The binder is an antibody Fv that covers a mostly loop-built surface on transmembrane protein 254 from Patiria miniata. Stretches near both ends of the target sequence form this patch, which mixes small polar residues, aromatic rings and a few charges.

Target sequence: MAEGSAYASYFTLPSLPWMLNILGWFYFLVGGTAFIPHLIPYEYLGPGGTCMRLINIYFPYFAISVFVPGTFAHFLEAMYSWRLCSTKGIEGSAKVKWFLSTTIFGGASLYELVTFKSHRSAHAD

Starting design: VH: QVQLVQSGAEMKKPGASVKVSCKASGYTFTDLAIHWVRQAPGQGLEWMGWINPDIGKTNYAQKFQDWVTMTRDTSINTAYMELRLRSDDTAVYYCARLNVGRGNEKTLDWGQGTLVTVSS VL: DIQMTQSPSFLSASVGDRVTITCRASQGIDDDLAWYQQKPGKAPKLLIYAADRLERGVPSRFGGSGSGTEFTLTISSLQPEDFATYYCQQDYDDSLTFGPGTKVEIK

Here is the predicted structure of the unmutated complex.
């Protein structure tokens, strides 16, 4: 009997708007402010950038107190994605892709995996 | 642009085997299953089985269990279907990739087909 | 295995007619049904996926409906180029099953 499913290689990234928002807001702005604020061009980032600069001046640990727990949450979601891939019959390199994508994009990536329908052929008469 | 290019037509005798190739391009070969479907002259489409090119696993339709072997070579992005032929196995053999999009959209992209003629 | 049936097996109609083809599944398959058009000597061409969604480049005269166990393909105004055989196909599980086909001839 063959093991696995026809969908074992299924993988998709989050929507482009979600990816851009997570990369821009969480990693670039919050992460950048947490570790390299001197290199962030806040004046070119609109009101969100100005707000983040002011927050960093008056509450200097705010960015790191968001970024570190947020990154930890992404890893927890990635660990759940690993289990969910096993449940849905996704294996091999696709399972690693889901883990990495969910580590980076968190719930946006996990949403695509949760909503994926996976049925395997039953042993039929 | 996705393309599945199959090997050329074959003429065989009963008892021989045929190995039909299906070369994939325009996408990452290991990402999607390859299905094999045949069509006897004047008849409908008959699913034969699938292969997952990433892990090499197969699932054959019960009718073809013991008669078909599906393999792949990931270095040249090619899937193979080998069938031990009987006199009633004259058909066009298609490969198709199963695409799964967001929202569980499932579609098949087909190869051009390979005619296998079995004659004594 | 999921069994698929189609009716009618054969259909003769005039240009401009409204044509309806029915497909039934032996168990519920949600909306995981596709419709394919096949002309002689050609590979099947996808028309409808997810029971009611039109594939890119397919004329709007084609439409699909249904869910669960009963599905329909409708051609609202039959054209000469619609002479073909039409197949439904389930993609609910990973052992794809096709209907026996409906041959449409133009009078």

All structures and binding changes here are computed predictions, not observations. H: and L: mark the binder's heavy and light chains, and unprefixed residues belong to the target. Numbering runs sequentially along each chain, without an antibody numbering scheme. Each trial modifies the best design so far, called the template.

## Trial 1: L:D30I + L:D31E + L:D94Y

L:D30 and L:D31, in CDR-L1, form salt bridges with K117. L:D94, in CDR-L3, hydrogen-bonds to S121 and the backbones of A6 and S121, and rests against A6 and Y7.

Modelled with the target, the variant is seemingly a weaker binder. It has no reliable placement, so new contacts are unknown. Losing a charge near K117 or crowding the A6 site could each be responsible.

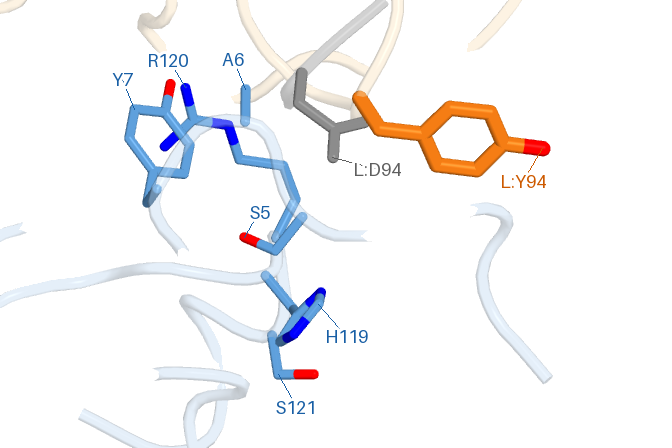
L:D94Y near A6, Y7 and S121, with the old side chain gray, the new one orange and target residues blue. In every panel, a dashed line is a polar contact in that particular model; the text goes by what most predictions agree on, which may be fewer bonds.

## Trial 2: H:N52R + L:S95Y

H:N52, in CDR-H2, hydrogen-bonds to S9 and the S5 backbone, while L:S95 only grazes S121.

This binder is predicted to underperform the template, and its position on the target is uncertain. Both replacements are much larger, and arginine may be too long to reproduce the asparagine's bonds, but neither change is tested alone.

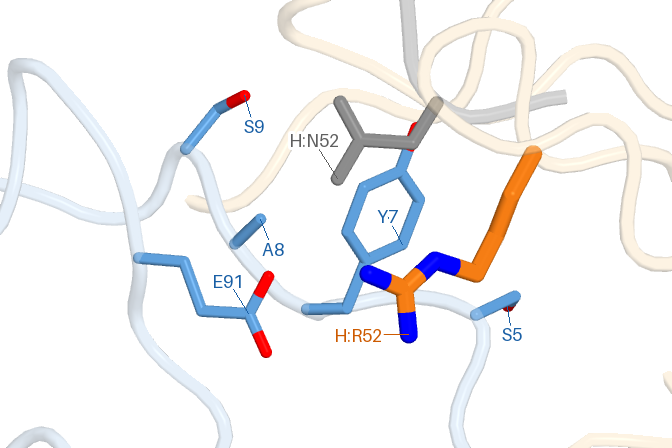
H:N52R with S5, A8 and S9.

## Trial 3: H:N59R + L:S95G

H:N59 hydrogen-bonds to S121, the residue that L:S95 brushes.

Binding-wise, the prediction is about unchanged, so the template stays. Arginine keeps the bond to S121, while glycine makes no lasting contact. L:D94 also loses its contact with A6 and its bond to the S121 backbone. Position H:59 appears to have room for a longer polar side chain.

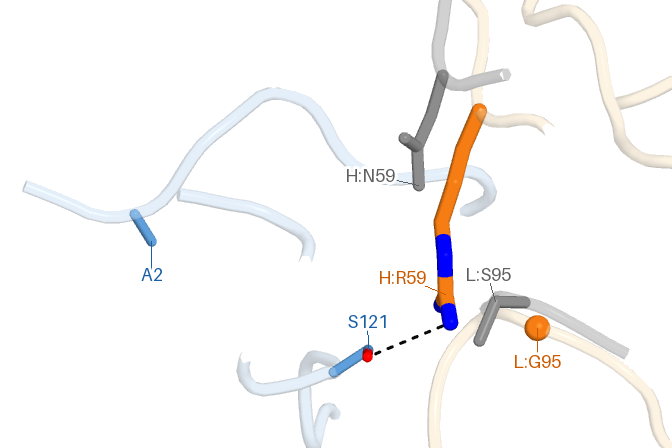
H:N59R + L:S95G with A2 and S121.

## Trial 4: L:D94V

This change replaces only the aspartate that bridges A6 and S121 and lies against Y7.

The modelled variant is seemingly a weaker binder, with no dependable pose. Valine's side chain cannot accept hydrogen bonds, so the likely cost is the polar link between the target's two terminal stretches.

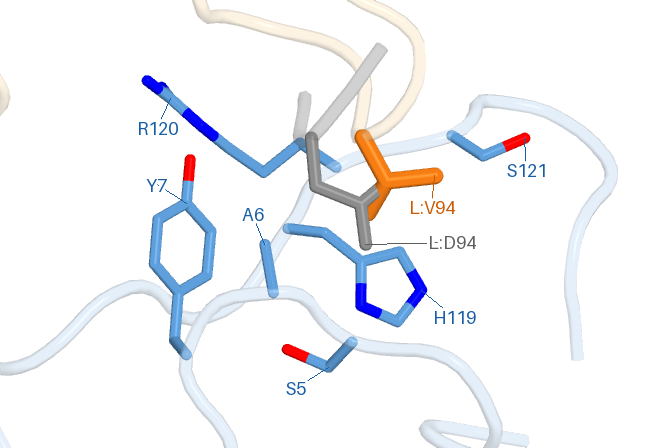
L:D94V with A6, Y7 and S121.

## Trial 5: H:D54E

H:D54, in CDR-H2, makes only marginal contact with S9 and S93.

The binder with H:D54E is predicted to outbind the template and replaces it. Glutamate hydrogen-bonds to both serines and to the S93 backbone. Elsewhere, H:K57 now meets G4 and H:N59 meets A124. The extra methylene probably carries the same charge just far enough to reach partners that aspartate falls short of.

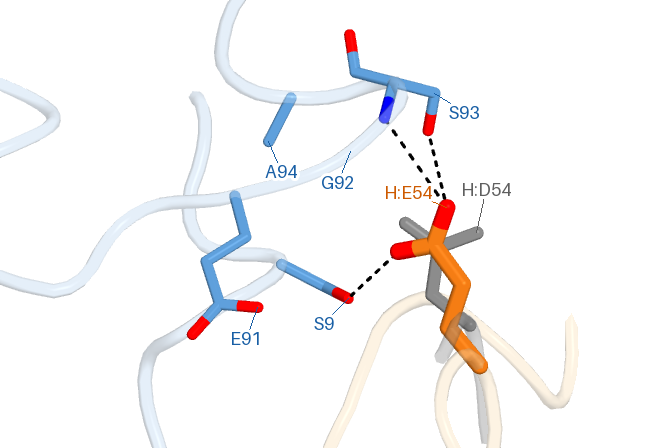
H:D54E with S9, G92 and S93.

## Trial 6: H:G101I + L:D94Y

H:G101, in CDR-H3, sits at the edge of Y10. In this template L:D94 retains its earlier contacts, also touches R120, and makes a backbone bond with H119.

Predicted binding is severely impaired, and the complex cannot be modelled with confidence. Tyrosine again removes the carboxylate at L:94, while isoleucine may restrict a loop that needs glycine's flexibility. Their shares of the loss cannot be separated.

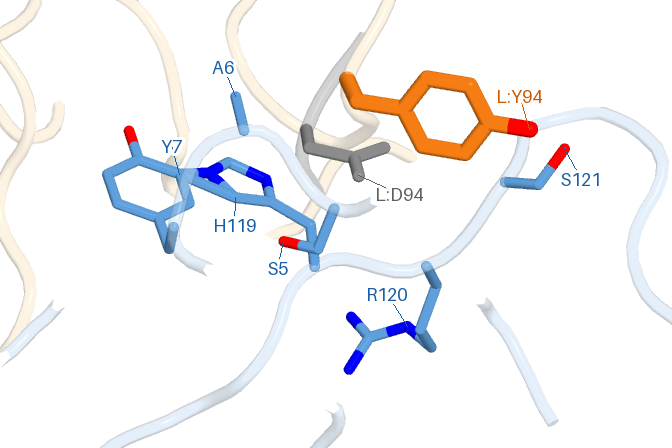
L:D94Y with A6, Y7, H119, R120 and S121.

## Trial 7: L:D91N

L:D91, in CDR-L3, has only a glancing contact with Y7.

In the modelled complex, the variant is seemingly no different as a binder, and it is not kept. Asparagine skims Y7 just as aspartate does, which suggests that this charge matters little to the interface.

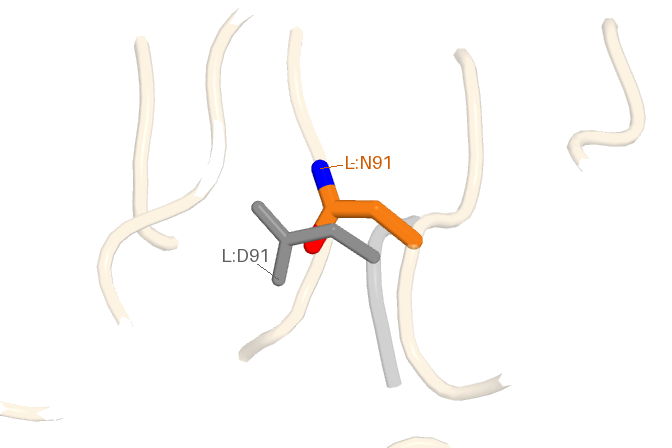
Close-up of L:D91N, with no target residue near enough to draw.

## Trial 8: H:K106L

H:K106, in CDR-H3, lies against Y7 and hydrogen-bonds to the K117 backbone.

The binder with H:K106L is expected to fall far short of the template, and no trustworthy pose emerges. Leucine offers a hydrophobic surface but is shorter, branched and uncharged. Lysine's reach and its hydrogen-bonding tip are probably what this spot needs.

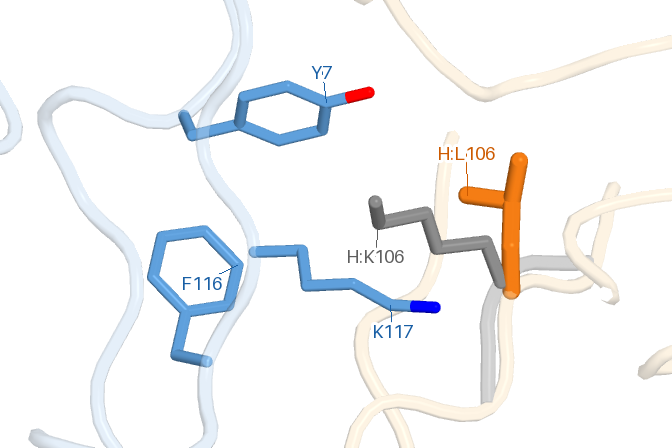
H:K106L with Y7, F116 and K117, the variant overlaid on the earlier design's pose.

## Trial 9: H:L98Y + L:D93T

H:L98, in CDR-H3, contacts Y7. L:D93 lies along H119, R120 and S121, and its backbone hydrogen-bonds to Y7.

Binding-wise, the variant is predicted to be improved, and both changes go forward. Tyrosine sits against A6 instead of Y7, and threonine keeps the contacts from H119 to S121 without the bond to Y7.

The surroundings adjust too. H:K57 trades G4 for a salt bridge with E91, H:K106 reaches F116, and L:S95 bonds to S121, while L:D94 loses its backbone bond with H119. The gain may come from this overall resettling, and neither change can be credited alone.

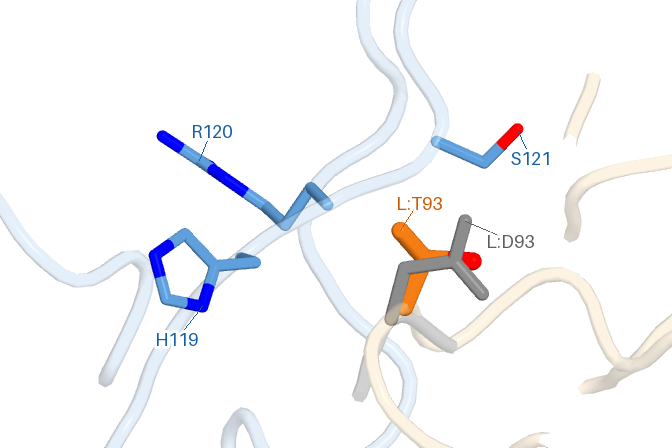
L:D93T with H119, R120 and S121.

## Trial 10: H:G101S + L:D94N

H:G101 still grazes Y10. L:D94 bonds to the backbones of A6 and S121 and contacts A6 and Y7.

The modelled variant is seemingly a far weaker binder, with no convincing placement. Asparagine matches aspartate's size but lacks its charge and swaps an acceptor for a donor. A need for the carboxylate would fit every L:94 variant tried, although losing glycine at H:101 could also be costly.

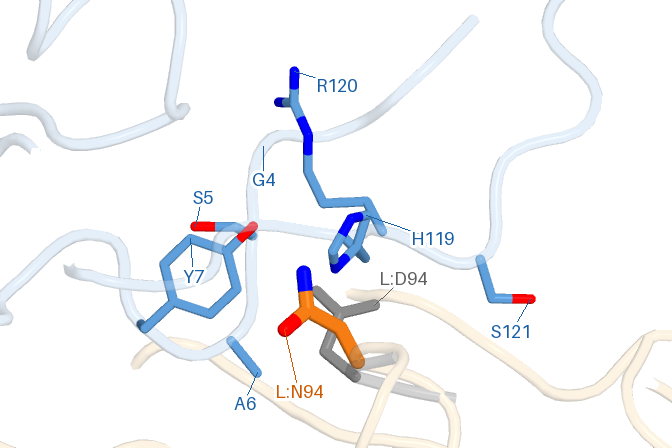
L:D94N with A6, Y7 and S121, the variant overlaid on the earlier design's pose.

## Trial 11: H:I55S + L:D91N

H:I55, in CDR-H2, lightly touches A8 and E91. L:D91 has no stable target contact in this template.

This binder is predicted to outbind the template, so both changes are kept. Serine only brushes E91, and asparagine stays clear of the target, so contacts do not explain the gain. A small polar residue may suit the neighborhood of E91 better than isoleucine. The neutral result for L:D91N in trial 7 points toward H:I55S, but that comes from a different template.

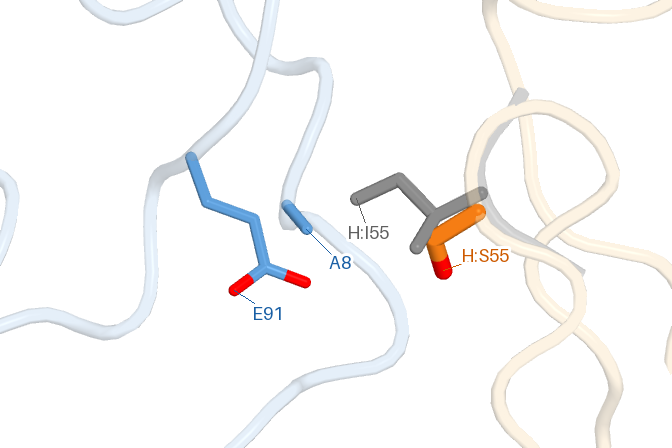
H:I55S with A8 and E91.

## Trial 12: H:H35F + H:R102G

H:H35 just reaches A6. H:R102, in CDR-H3, forms a salt bridge with E112 and hydrogen-bonds to T12 and the L13 backbone.

Predicted binding is greatly impaired. Phenylalanine settles against A6, glycine makes no persistent contact, and the binder shifts. H:A33 gains a backbone bond with A6, while H:N52 and H:E54 make new contacts with S9. However, H:T30 loses its bond to S9, H:E54 its bond to the S93 backbone, and H:V100 its contact with F116. Removing the arginine anchor is the likelier cause, though the phenylalanine may contribute.

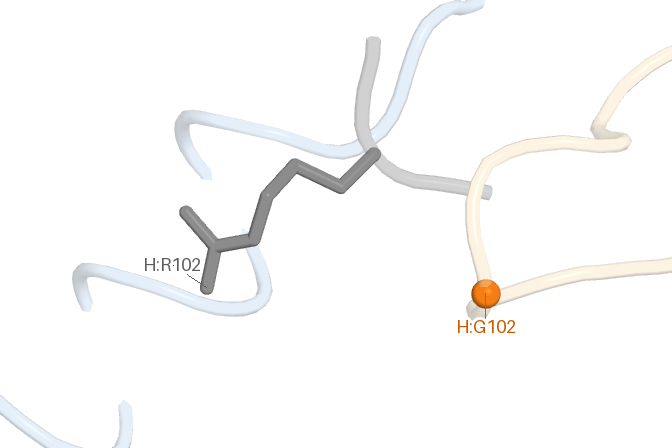
H:R102G with the old binder overlaid on the new pose and no target residue near enough to draw.

## Trial 13: H:L32N + H:E105R + L:E55K

These positions lie in CDR-H1, CDR-H3 and CDR-L2 respectively, and none is in steady contact with the target.

Modelled in complex, the variant is seemingly a stronger binder and becomes the template. The new residues make no steady contacts either, leaving the gain unexplained. Replacing two acids with bases could alter long-range electrostatics or loop shape, but that is speculation.

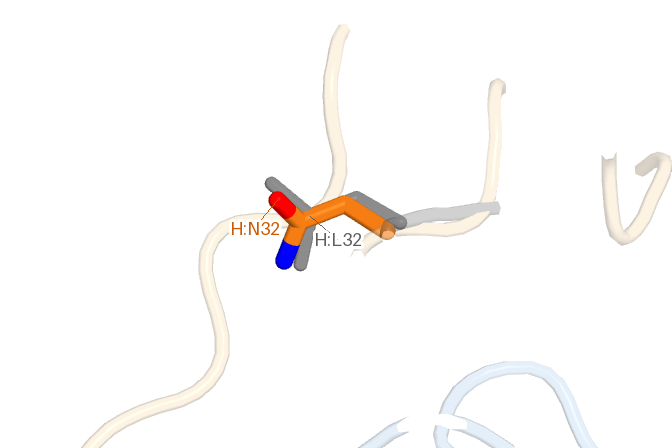
Close-up of H:L32N, with no target residue near enough to draw.

## Trial 14: H:N59Q + L:S95V

H:N59 now only skims S121, while L:S95 hydrogen-bonds to it.

The binder with these changes is predicted to roughly match the template, which stays. Glutamine brushes S121, H123 and A124, and valine rests against S121 and A124. The added nonpolar contact may offset the lost hydrogen bond.

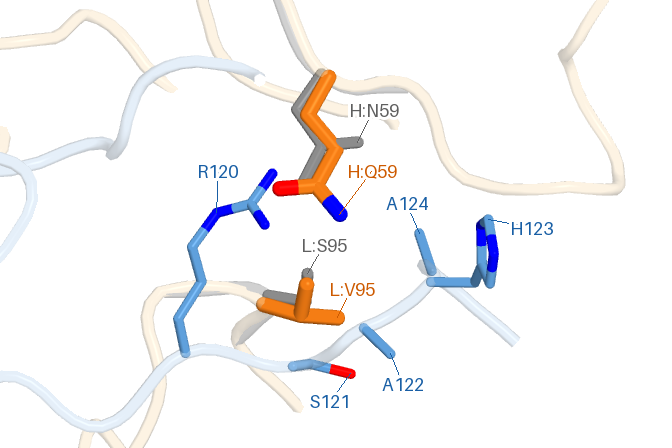
L:S95V + H:N59Q with S121, H123 and A124.

## The resulting design

The best design is the one from trial 13, carrying H:L32N + H:D54E + H:I55S + H:L98Y + H:E105R + L:E55K + L:D91N + L:D93T. It is predicted to bind far better than the start, and its interface is modelled with confidence.

Final design: VH: QVQLVQSGAEMKKPGASVKVSCKASGYTFTDNAIHWVRQAPGQGLEWMGWINPESGKTNYAQKFQDWVTMTRDTSINTAYMELRLRSDDTAVYYCARYNVGRGNRKTLDWGQGTLVTVSS VL: DIQMTQSPSFLSASVGDRVTITCRASQGIDDDLAWYQQKPGKAPKLLIYAADRLKRGVPSRFGGSGSGTEFTLTISSLQPEDFATYYCQQNYTDSLTFGPGTKVEIK

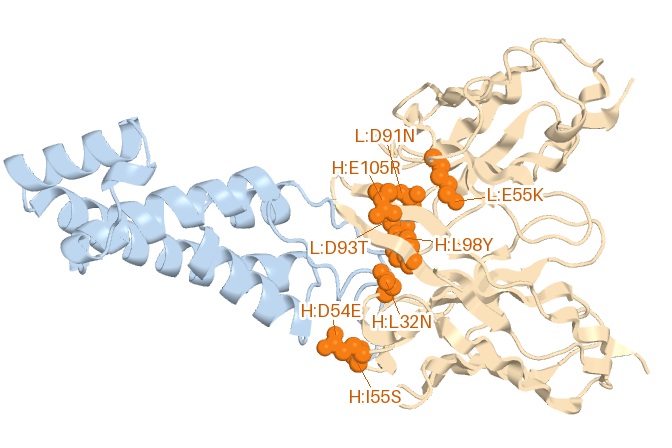
The whole final complex, with the target pale blue, the binder pale orange and side chains that differ from the start as orange spheres.

## What this target wants

The predictions favor polar side chains of the right length and charge. The clearest cases, each supported by a single change, are aspartate at L:94 between A6 and S121, lysine at H:106 reaching the K117 backbone, and glutamate at H:54 spanning S9 and S93. Arginine at H:102 facing E112 and the L:D30 to L:D32 acids around K117 also look worth keeping, on less direct evidence.

Nonpolar contact comes from H:A33, H:W50 and H:Y98 around A6, H:V100 against Y7, Y10 and F116, and L:Y92 against H119. There is more freedom at H:59, L:91 and L:95, although tyrosine at L:95 appears only in a variant predicted to be weaker.

The predictions argue mainly against replacing charged anchors with hydrophobic or neutral residues. Glycine is the cautious choice at H:101, though its replacements are only ever tested alongside changes to L:D94.